# An antibody Fv against a Desulfuromonas response regulator

The binder covered a surface of helices, loops and a short stretch of strand on a two-component system response regulator from Desulfuromonas sp. Hydrophobic side chains lay there among charged and polar ones. All structures and binding effects described here were computational predictions, with no experimental measurement behind them.

Target sequence: MERSRWPGMVRQLMAKTVLVVDDSASTRQTVTFVLGRSGYSVVAAIDGIDALRKIAEEPIDLIVTEVNMPNLSGVDFVEEVRKSEGCVDIPVIVLTIENDQKVRKRMKQLDCADWLEKPLKTESLLSSVESALANSGGKH

Starting Fv: VH: QVQLQQSDAELVKPGASVKISCKASGYLVTSYNMHWVKQKPEQGLEWIGYISLYKGETKYNEKFKGKATLTADKSSSTAYMQLNSLTSEDSAVYFCKMDTAEYWGQGTTLTVSS VL: DIVMTQSQKFMSTSLGNRVSVTCKASQNIKDKVAWFQQKPGQSPKTLIYSVDYRLSGVPDRFTGSGSGTDFTLTINNVQSEDLAEYFCQQHSSYPYTFGGGTKLEIK

Structure prediction before any mutation:
């Protein structure tokens, strides 16, 4: 029994790791604060390449990503995630100011679990993350 | 580990052209934008532009359009910068660097002298 | 073009002290500032991107802060290897532009 993480009760939620991928410091900080207060572990990445490196370095349970970023865009990043054998099923939530319907449709084709518009609403983010993790845990 | 290895540069005459290379090796190197930066002795840094090793897209500082041409060979993970119509003002150290990464090339010194 | 101004060209400090290098942008660049370290005779090294994102391998005594037009690189517990020139760069709009640099001396 591990007393440092209080057995059984919130252990799975506190053990879940969310990767936030955004080149905006305010977004990375806000998502980290909001999700951290709810018991998630949050890892930040500045762009799609940084995100792919983080995925290779540690287990990631869910991704929250922007679309428009330097180097590898959010669309190209999710395409690479879906090609990778070890991470093809990671739920992805888009959090963006982008409203192009072609991009939104493409992200849906890439099996993104949700599309959240900026400015961020705390309850929408928490609800989306909780829902995506619950659905992912029942898949296969 | 990512490494950027630049070509050697030499003394060249005004009016000539030179092509500087930057070979990247390591994990995910073809997914980076490769930037080029000019530094004259005891002066600041100037951004020249970038080329995407992933898609081949380029962006230039307008100041360097016509002076610099950026190309890449994705299969060899090598970026190139050609500098045309050289003058003494082009004498500098030129760096390649990967965007959002700590990796910079070792620099290529160009000396333009009559 | 966006002008990046580092008003202090030289700074001097002692080991263990805290030092702050400042940078001003000529217009609002939100959080799109990066910081580089260049030691004599060496290539620059990226320390921080997007205001406060510390790159892998950069000691946690380096921190970045600011928003809008005013930005700061803070070096806590200054070490002898921190003797270098420090540059800010904006990556908000093209062309990317650098500050003029701040040379840090260690007494």
């Amino acid at each position: 029994m591990e007393r440092s993480r209080w057995p059984g009760m919130v252990r799975q939620l506190m053990a879940k790791t969310v990767l936030v991928v955004d080149d905006s410091a305010s977004t990375r900080q806000t998502v980290t604060f909001v999700l951290g207060r709810s018991g998630y572990s949050v890892v930040a990445a500045i762009d799609g390449i940084d995100a792919l490196r983080k995925i290779a370095e540690e287990p990631i349970d869910l991704i929250v990503t922007e679309v428009n970023m330097p180097n590898l865009s959010g669309v190209d990043f999710v395409e690479e995630v879906r090609k990778s054998e070890g991470c093809v099923d990671i739920p992805v939530i888009v959090l963006t100011i982008e409203n192009d319907q072609k991009v939104r449709k493409r992200m849906k084709q890439l099996d993104c679990a949700d599309w959240l518009e900026k400015p961020l609403k705390t309850e929408s983010l928490l609800s989306s993350v909780e829902s995506a993790l619950a659905n992912s845990g029942g898949k296969h | 580990q990512v490494q950027l290895q630049q070509s050697d540069a030499e003394l060249v005459k005004p009016g000539a052209s030179v092509k500087i290379s930057c070979k990247a090796s390591g994990y995910l190197v073809t997914s980076y934008n490769m930037h080029w930066v000019k530094q004259k002795p005891e002066q600041g840094l100037e951004w020249i532009g970038y080329i995407s090793l992933y898609k081949g897209e380029t962006k230039y500082n307008e100041k360097f359009k016509g002076k610099a041409t950026l190309t890449a060979d994705k299969s060899s993970s090598t970026a190139y910068m050609q500098l045309n119509s050289l003058t003494s003002e082009d004498s500098a150290v030129y760096f390649c660097k990967m965007d959002t990464a700590e990796y910079w090339g070792q620099g290529t010194t160009l000396t333009v002298s009559s | 073009d966006i002008v990046m101004t580092q008003s202090q060209k030289f700074m001097s400090t002692s080991l263990g002290n805290r030092v702050s290098v400042t940078c001003k942008a000529s217009q609002n660049i939100k959080d799109k500032v990066a910081w580089f370290q260049q030691k004599p005779g060496q290539s620059p090294k990226t320390l921080i991107y997007s205001v406060d994102y510390r790159l892998s391998g950069v000691p946690d005594r380096f921190t970045g802060s600011g928003s809008g037009t005013d930005f700061t690189l803070t070096i806590n517990n200054v070490q002898s290897e921190d003797l270098a020139e420090y540059f800010c760069q904006q990556h908000s709009s093209y062309p990317y532009t650098f500050g003029g640099g701040t040379k840090l001396e260690i007494k």

Numbering runs sequentially along each chain, without an antibody numbering scheme. Binder residues are marked VH or VL, and all others belong to the target. Each step began from the running best and was compared with it.

## CDR-L1 and the target's Asp23 to Ser26

Step 1 changed VL Asp31 to Ile and VL Lys32 to Arg, for a large predicted loss. VL Asp31 had hydrogen-bonded to Ser24 and the backbone of Ala25 and Ser26, while VL Lys32 had formed a salt bridge with Asp23. The variant could not be placed reliably on the target. Isoleucine's side chain cannot hydrogen-bond and arginine is bulkier than lysine, so either could have been responsible.

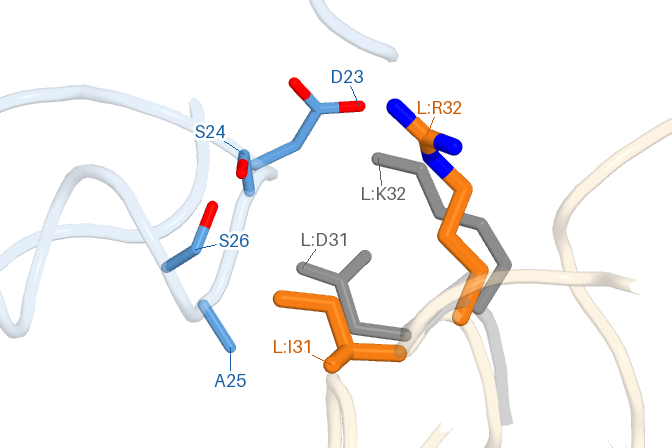
VL Asp31 to Ile and VL Lys32 to Arg are overlaid on the earlier pose near Asp23 to Ser26, with old side chains gray, new ones orange and target residues blue. The close-ups each come from a single predicted structure, whose polar contacts are dashed; the description keeps to bonds found in a majority of the models.

## The heavy-chain loops and the Ile49 patch

In step 2, VH Tyr27 to Trp, VH Ser31 to Phe and VH Lys55 to Tyr made the modelled interaction much stronger. VH Tyr27 had only grazed Leu52 and Ala56, whereas tryptophan lay against Arg53 and Ala56 and bonded to Arg53 through its backbone. VH Ser31 had met Ile49 alone; phenylalanine also reached Leu52, Leu72 and Glu80. VH Tyr55 traded a salt bridge with Asp76 for close contact with it and hydrogen bonds to Asp76 and Ser73.

The larger rings probably buried more surface, though no mutation could take sole credit. All three were carried forward in the new running best.

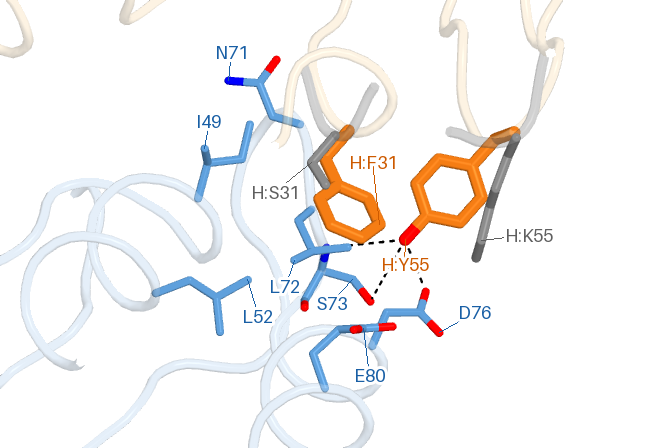
VH Ser31 to Phe and VH Lys55 to Tyr appear beside Ile49, Leu52, Leu72, Ser73, Asp76 and Glu80.

## Polar contacts around Ala25 and Asn71

Step 3 paired VH Asp99 to Asn with VL Asp31 to Asn and brought a large predicted loss. VH Asp99, in CDR-H3, had only skimmed Pro70 and Asn71, while VL Asp31 had bonded to the backbone of Ala25 and Ser26. No dependable pose emerged. Both swaps preserved shape but removed a negative charge, which suggested that charge mattered at one site or both.

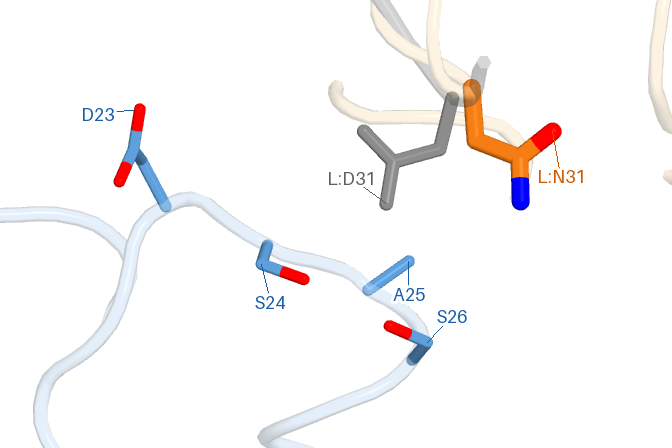
VL Asp31 to Asn is superimposed on the earlier pose beside Ser24, Ala25 and Ser26.

VL Asp31 to Glu, alone in step 4, left the modelled interaction about the same and was not kept. The longer side chain gave up both backbone hydrogen bonds and merely brushed Ala25, while VL Ser50 regained a bond to Arg28 lost in step 2. The aspartate's bonds therefore seemed dispensable, at least with the charge preserved.

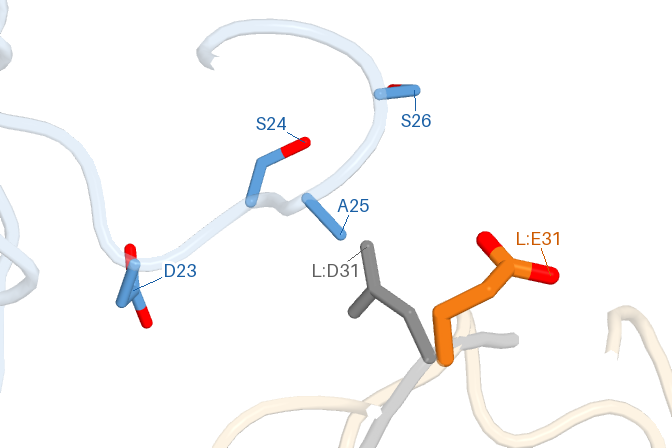
VL Asp31 to Glu is shown with Asp23, Ser24, Ala25 and Ser26.

Step 5 combined VH Tyr32 to Phe, VH Asn33 to Gly and VH Tyr55 to Arg, and the modelled interaction became far weaker. The original residues had hydrogen-bonded to Arg53, to Asn71, and to Ser73 and Asp76, respectively. The variant's placement was uncertain. A missing hydroxyl, a loop loosened by glycine, or the loss of the ring against Asp76 could each have contributed.

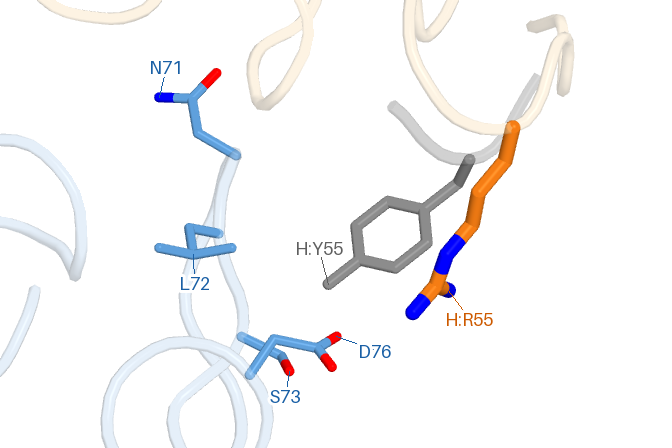
VH Tyr55 to Arg is laid onto the earlier pose near Leu72, Ser73 and Asp76.

## The hydrophobic surface and the neighboring Pro70 loop

A large predicted loss followed VH Phe31 to Tyr and VL Tyr49 to Leu in step 6. VH Tyr31 kept the phenylalanine's contacts and added a hydrogen bond to Glu80, and VL Leu49, a framework residue, still touched Ile46. VH Trp27 lost its backbone bond to Arg53, but the contacts did not readily explain so great a drop.

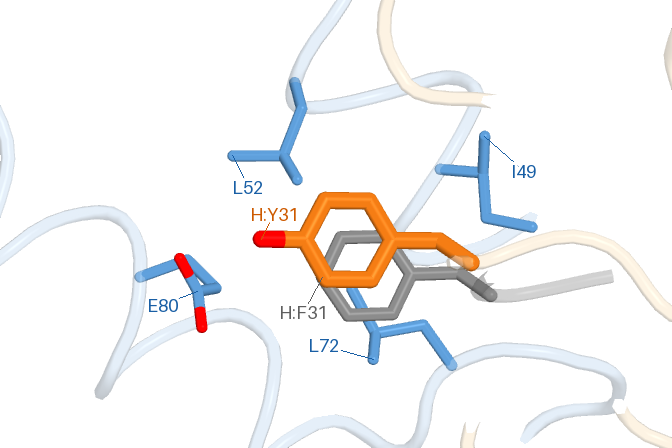
VH Phe31 to Tyr is drawn among Ile49, Leu52, Leu72 and Glu80.

Step 7 introduced VH Asn33 to Ser and VH Asp99 to Ile, with no appreciable predicted change. Serine preserved the backbone bond to Asn71, an interaction that needs no particular side chain. VH Ile99 made its own backbone bond to Asn71, and VH Thr100 gained contact with Pro70 and a bond to Asn71. These additions brought no net benefit, and the running best stood.

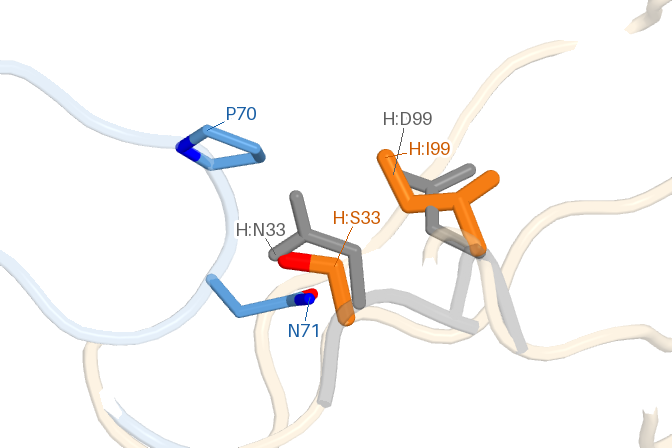
VH Asp99 to Ile and VH Asn33 to Ser are shown next to Pro70 and Asn71.

With VH Phe31 to Leu, VH Tyr55 to Lys and VL Val51 to Ala in step 8, the modelled interaction weakened sharply. VH Leu31 reached only Ile49, and VH Lys55 restored the Asp76 salt bridge at the expense of the bonds to Ser73. VL Ala51 lost a faint contact with Ala25, and VH Leu28 slipped from Ile49 and Arg53. Much of the coverage gained in step 2 had gone.

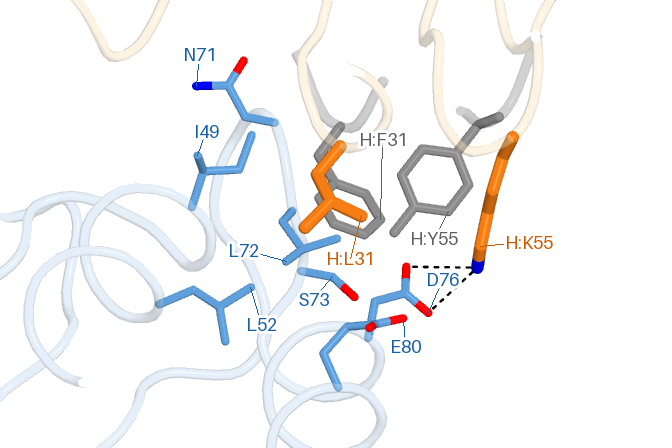
VH Phe31 to Leu and VH Tyr55 to Lys appear with Ile49, Leu52, Leu72, Ser73, Asp76 and Glu80.

Step 9 tried VH Phe31 to Leu with VH Asp99 to Thr, giving a large predicted loss. Leucine again left Leu52, Leu72 and Glu80 untouched, while threonine hardly met Asn71. VL Tyr53 also lost a bond to the Ala44 backbone. Although neither step isolated it, the repeated pattern suggested that leucine was too small to span this patch.

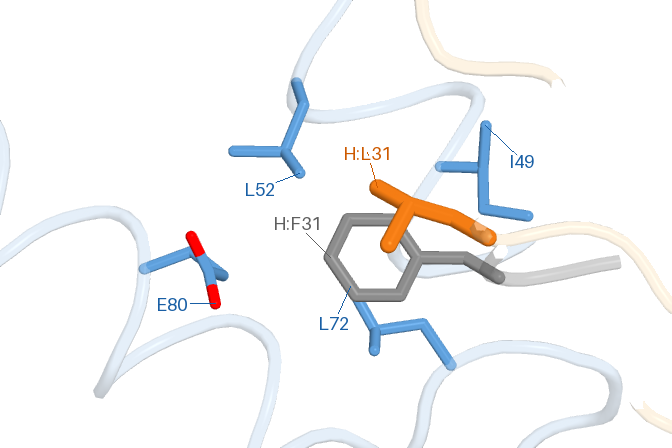
VH Phe31 to Leu is shown against Ile49, Leu52, Leu72 and Glu80.

In step 10, VH Phe31 to Ile, VH Thr100 to Arg and VL Asp31 to Met left the modelled interaction much weaker. No trustworthy pose was found. The mutations removed the ring over the Ile49 patch, put a long cation where threonine had met Ile46 and Asp47, and took away the acid beside Ala25. Their effects could not be separated.

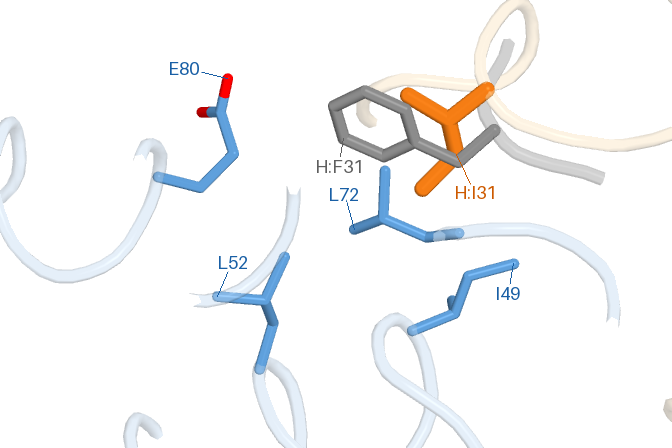
VH Phe31 to Ile is overlaid on the earlier pose by Ile49, Leu52, Leu72 and Glu80.

## CDR-L2 and the CDR-H1 contacts

Step 11 made VH Leu28 to His and VL Asp52 to Val, at a large predicted cost. The leucine had rested on Ile49, Leu52 and Arg53; the aspartate had paired with Arg28 and hydrogen-bonded to Gln29. The variant's position was unresolved. Each swap plausibly mismatched its site, one adding polarity at a greasy patch and the other removing an arginine's charged partner.

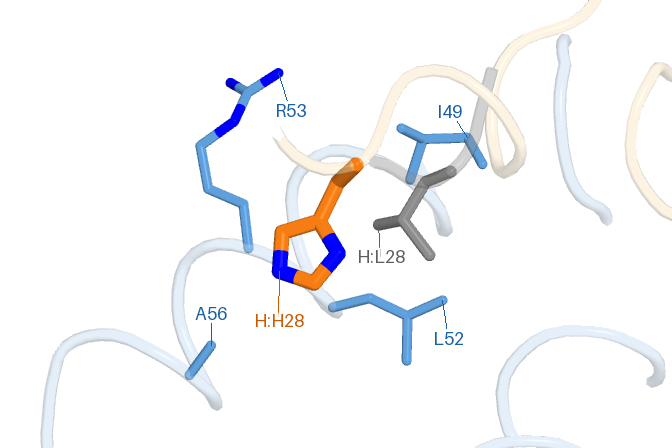
VH Leu28 to His is shown near Ile49, Leu52, Arg53 and Ala56.

VH Phe31 to Thr and VL Tyr53 to Trp, in step 12, also produced a large predicted loss. VL Tyr53 had lain against Ile46 and Asp50 and hydrogen-bonded to Asp50, Lys54 and the Ala44 backbone. With no credible pose, the cause stayed open: tryptophan lacks the hydroxyl, and threonine has little of phenylalanine's reach.

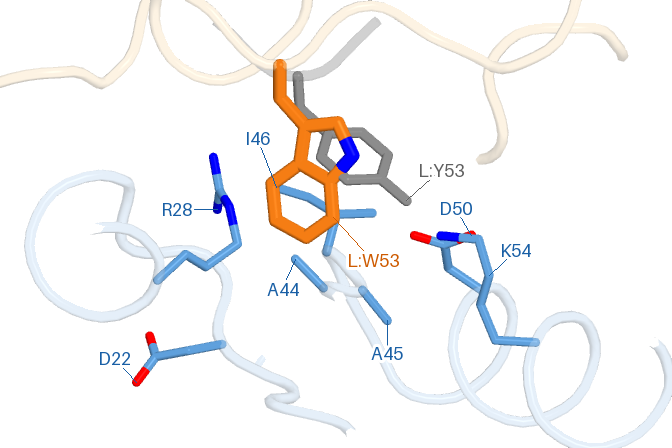
VL Tyr53 to Trp is superimposed on the earlier pose among Arg28, Ala44, Ile46, Asp50 and Lys54.

Step 13 changed only VL Tyr53 to Leu, and the modelled interaction weakened greatly. The binder could no longer be positioned with confidence. Leucine offered hydrophobic bulk but neither ring nor hydroxyl, so greasiness alone seemed insufficient between Ile46 and the charged Asp50 and Lys54.

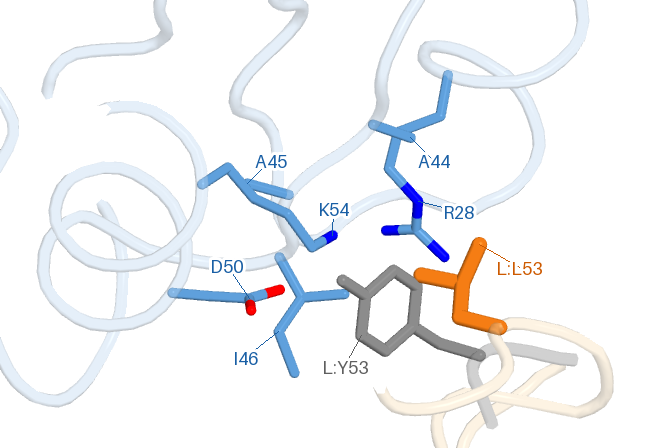
VL Tyr53 to Leu is drawn with Arg28, Ala44, Ile46, Asp50 and Lys54.

## CDR-H3, CDR-L2 and the surface around Ile46

VH Asp99 to His, in step 14, gave a clear predicted gain and entered the running best. Where aspartate had made only glancing contact, histidine settled against Pro70 and bonded to Asn71 through its backbone. VH Thr100 gained contacts with both residues, and VL Ser50 regained its bond to Arg28. Step 7 had produced similar Asn71 bonds without a gain, so the flat ring against proline may have made the difference.

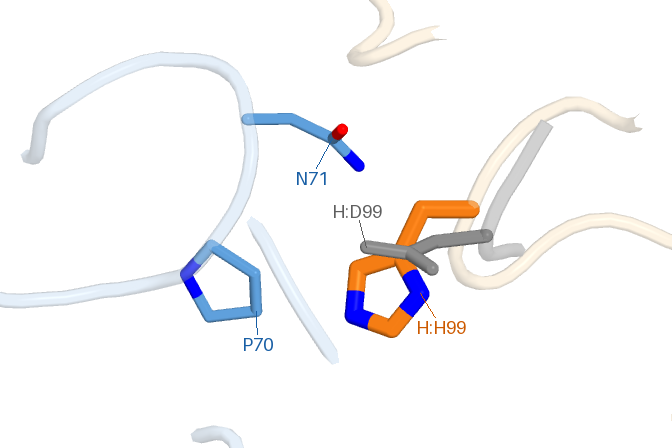
VH Asp99 to His appears beside Pro70 and Asn71.

Step 15 tested VL Tyr53 to His alone, and the predicted loss was large. In the running best, this tyrosine touched Arg28, Ala44, Ala45, Ile46 and Asp50 while keeping its hydrogen bonds. The variant yielded no reliable pose. Histidine is aromatic and polar but shorter, which suggested that the site needed tyrosine's reach as well as its chemistry.

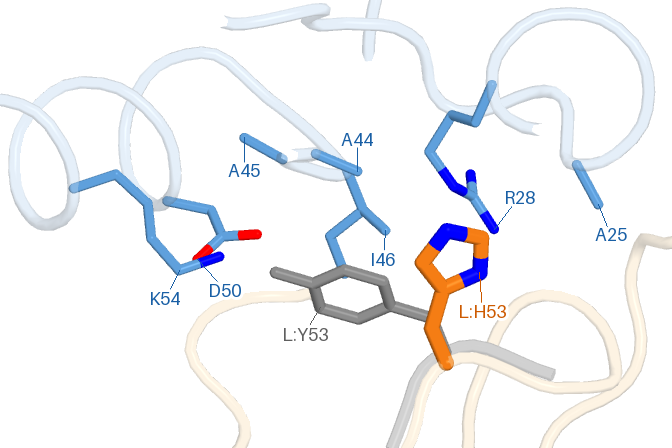
VL Tyr53 to His is laid onto the earlier pose near Arg28, Ala44, Ile46, Asp50 and Lys54.

In step 16, VH Asn33 to Gln and VH Thr100 to Asn made the modelled interaction stronger, and both were kept. VH Gln33 retained the backbone bond to Asn71 but packed less closely with it. VH Asn100 still met Ile46 and bonded to Asp47, while giving up Pro70 and Asn71. VL Ser50 gained contact with Ile46, and VH Tyr54 left Leu72. These shifts offered no clear explanation for the gain.

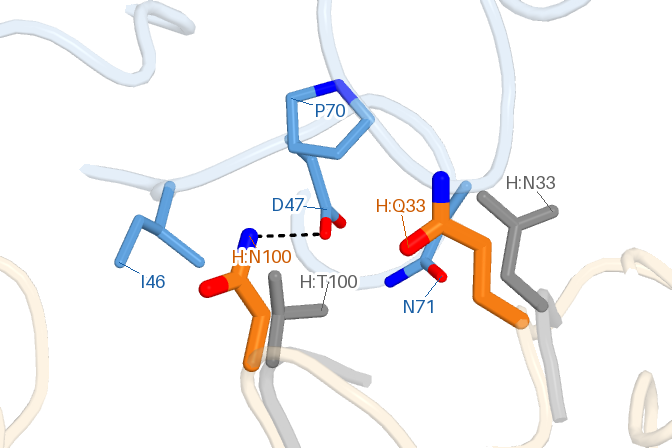
VH Thr100 to Asn and VH Asn33 to Gln are shown with Ile46, Asp47, Pro70 and Asn71.

## The whole interface

The design from step 16 was the overall best, combining the mutations of steps 2, 14 and 16, all in VH. Its interface was confidently modelled, and its predicted interaction was far stronger than that of the starting Fv.

Final Fv: VH: QVQLQQSDAELVKPGASVKISCKASGWLVTFYQMHWVKQKPEQGLEWIGYISLYYGETKYNEKFKGKATLTADKSSSTAYMQLNSLTSEDSAVYFCKMHNAEYWGQGTTLTVSS VL: DIVMTQSQKFMSTSLGNRVSVTCKASQNIKDKVAWFQQKPGQSPKTLIYSVDYRLSGVPDRFTGSGSGTDFTLTINNVQSEDLAEYFCQQHSSYPYTFGGGTKLEIK

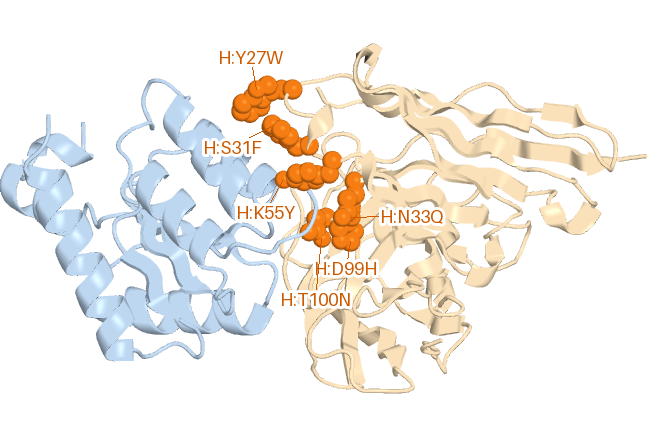
The final complex is shown with the target pale blue, the binder pale orange and side chains that differ from the start as orange spheres.

On the heavy chain, the predictions favored broad aromatic coverage: VH Trp27 at Arg53 and Ala56, VH Phe31 across Ile49, Leu52 and Leu72, and VH Tyr55 at Ser73 and Asp76, though these were introduced together. VH Leu28 and VH Tyr32 completed the patch. They also favored VH His99 against Pro70 and, as a pair, VH Gln33 and VH Asn100, with backbone bonds from VH Gln33 and VH His99 holding Asn71.

On the light chain, they favored keeping VL Tyr53 for both packing and hydrogen bonding, an acid at VL position 31, and the charge pairs of VL Lys32 with Asp23 and VL Asp52 with Arg28. The firmest warning was against replacing VL Tyr53 with leucine or histidine. Shrinking VH Phe31 or neutralizing the light-chain acids also accompanied large predicted losses, although always alongside other mutations.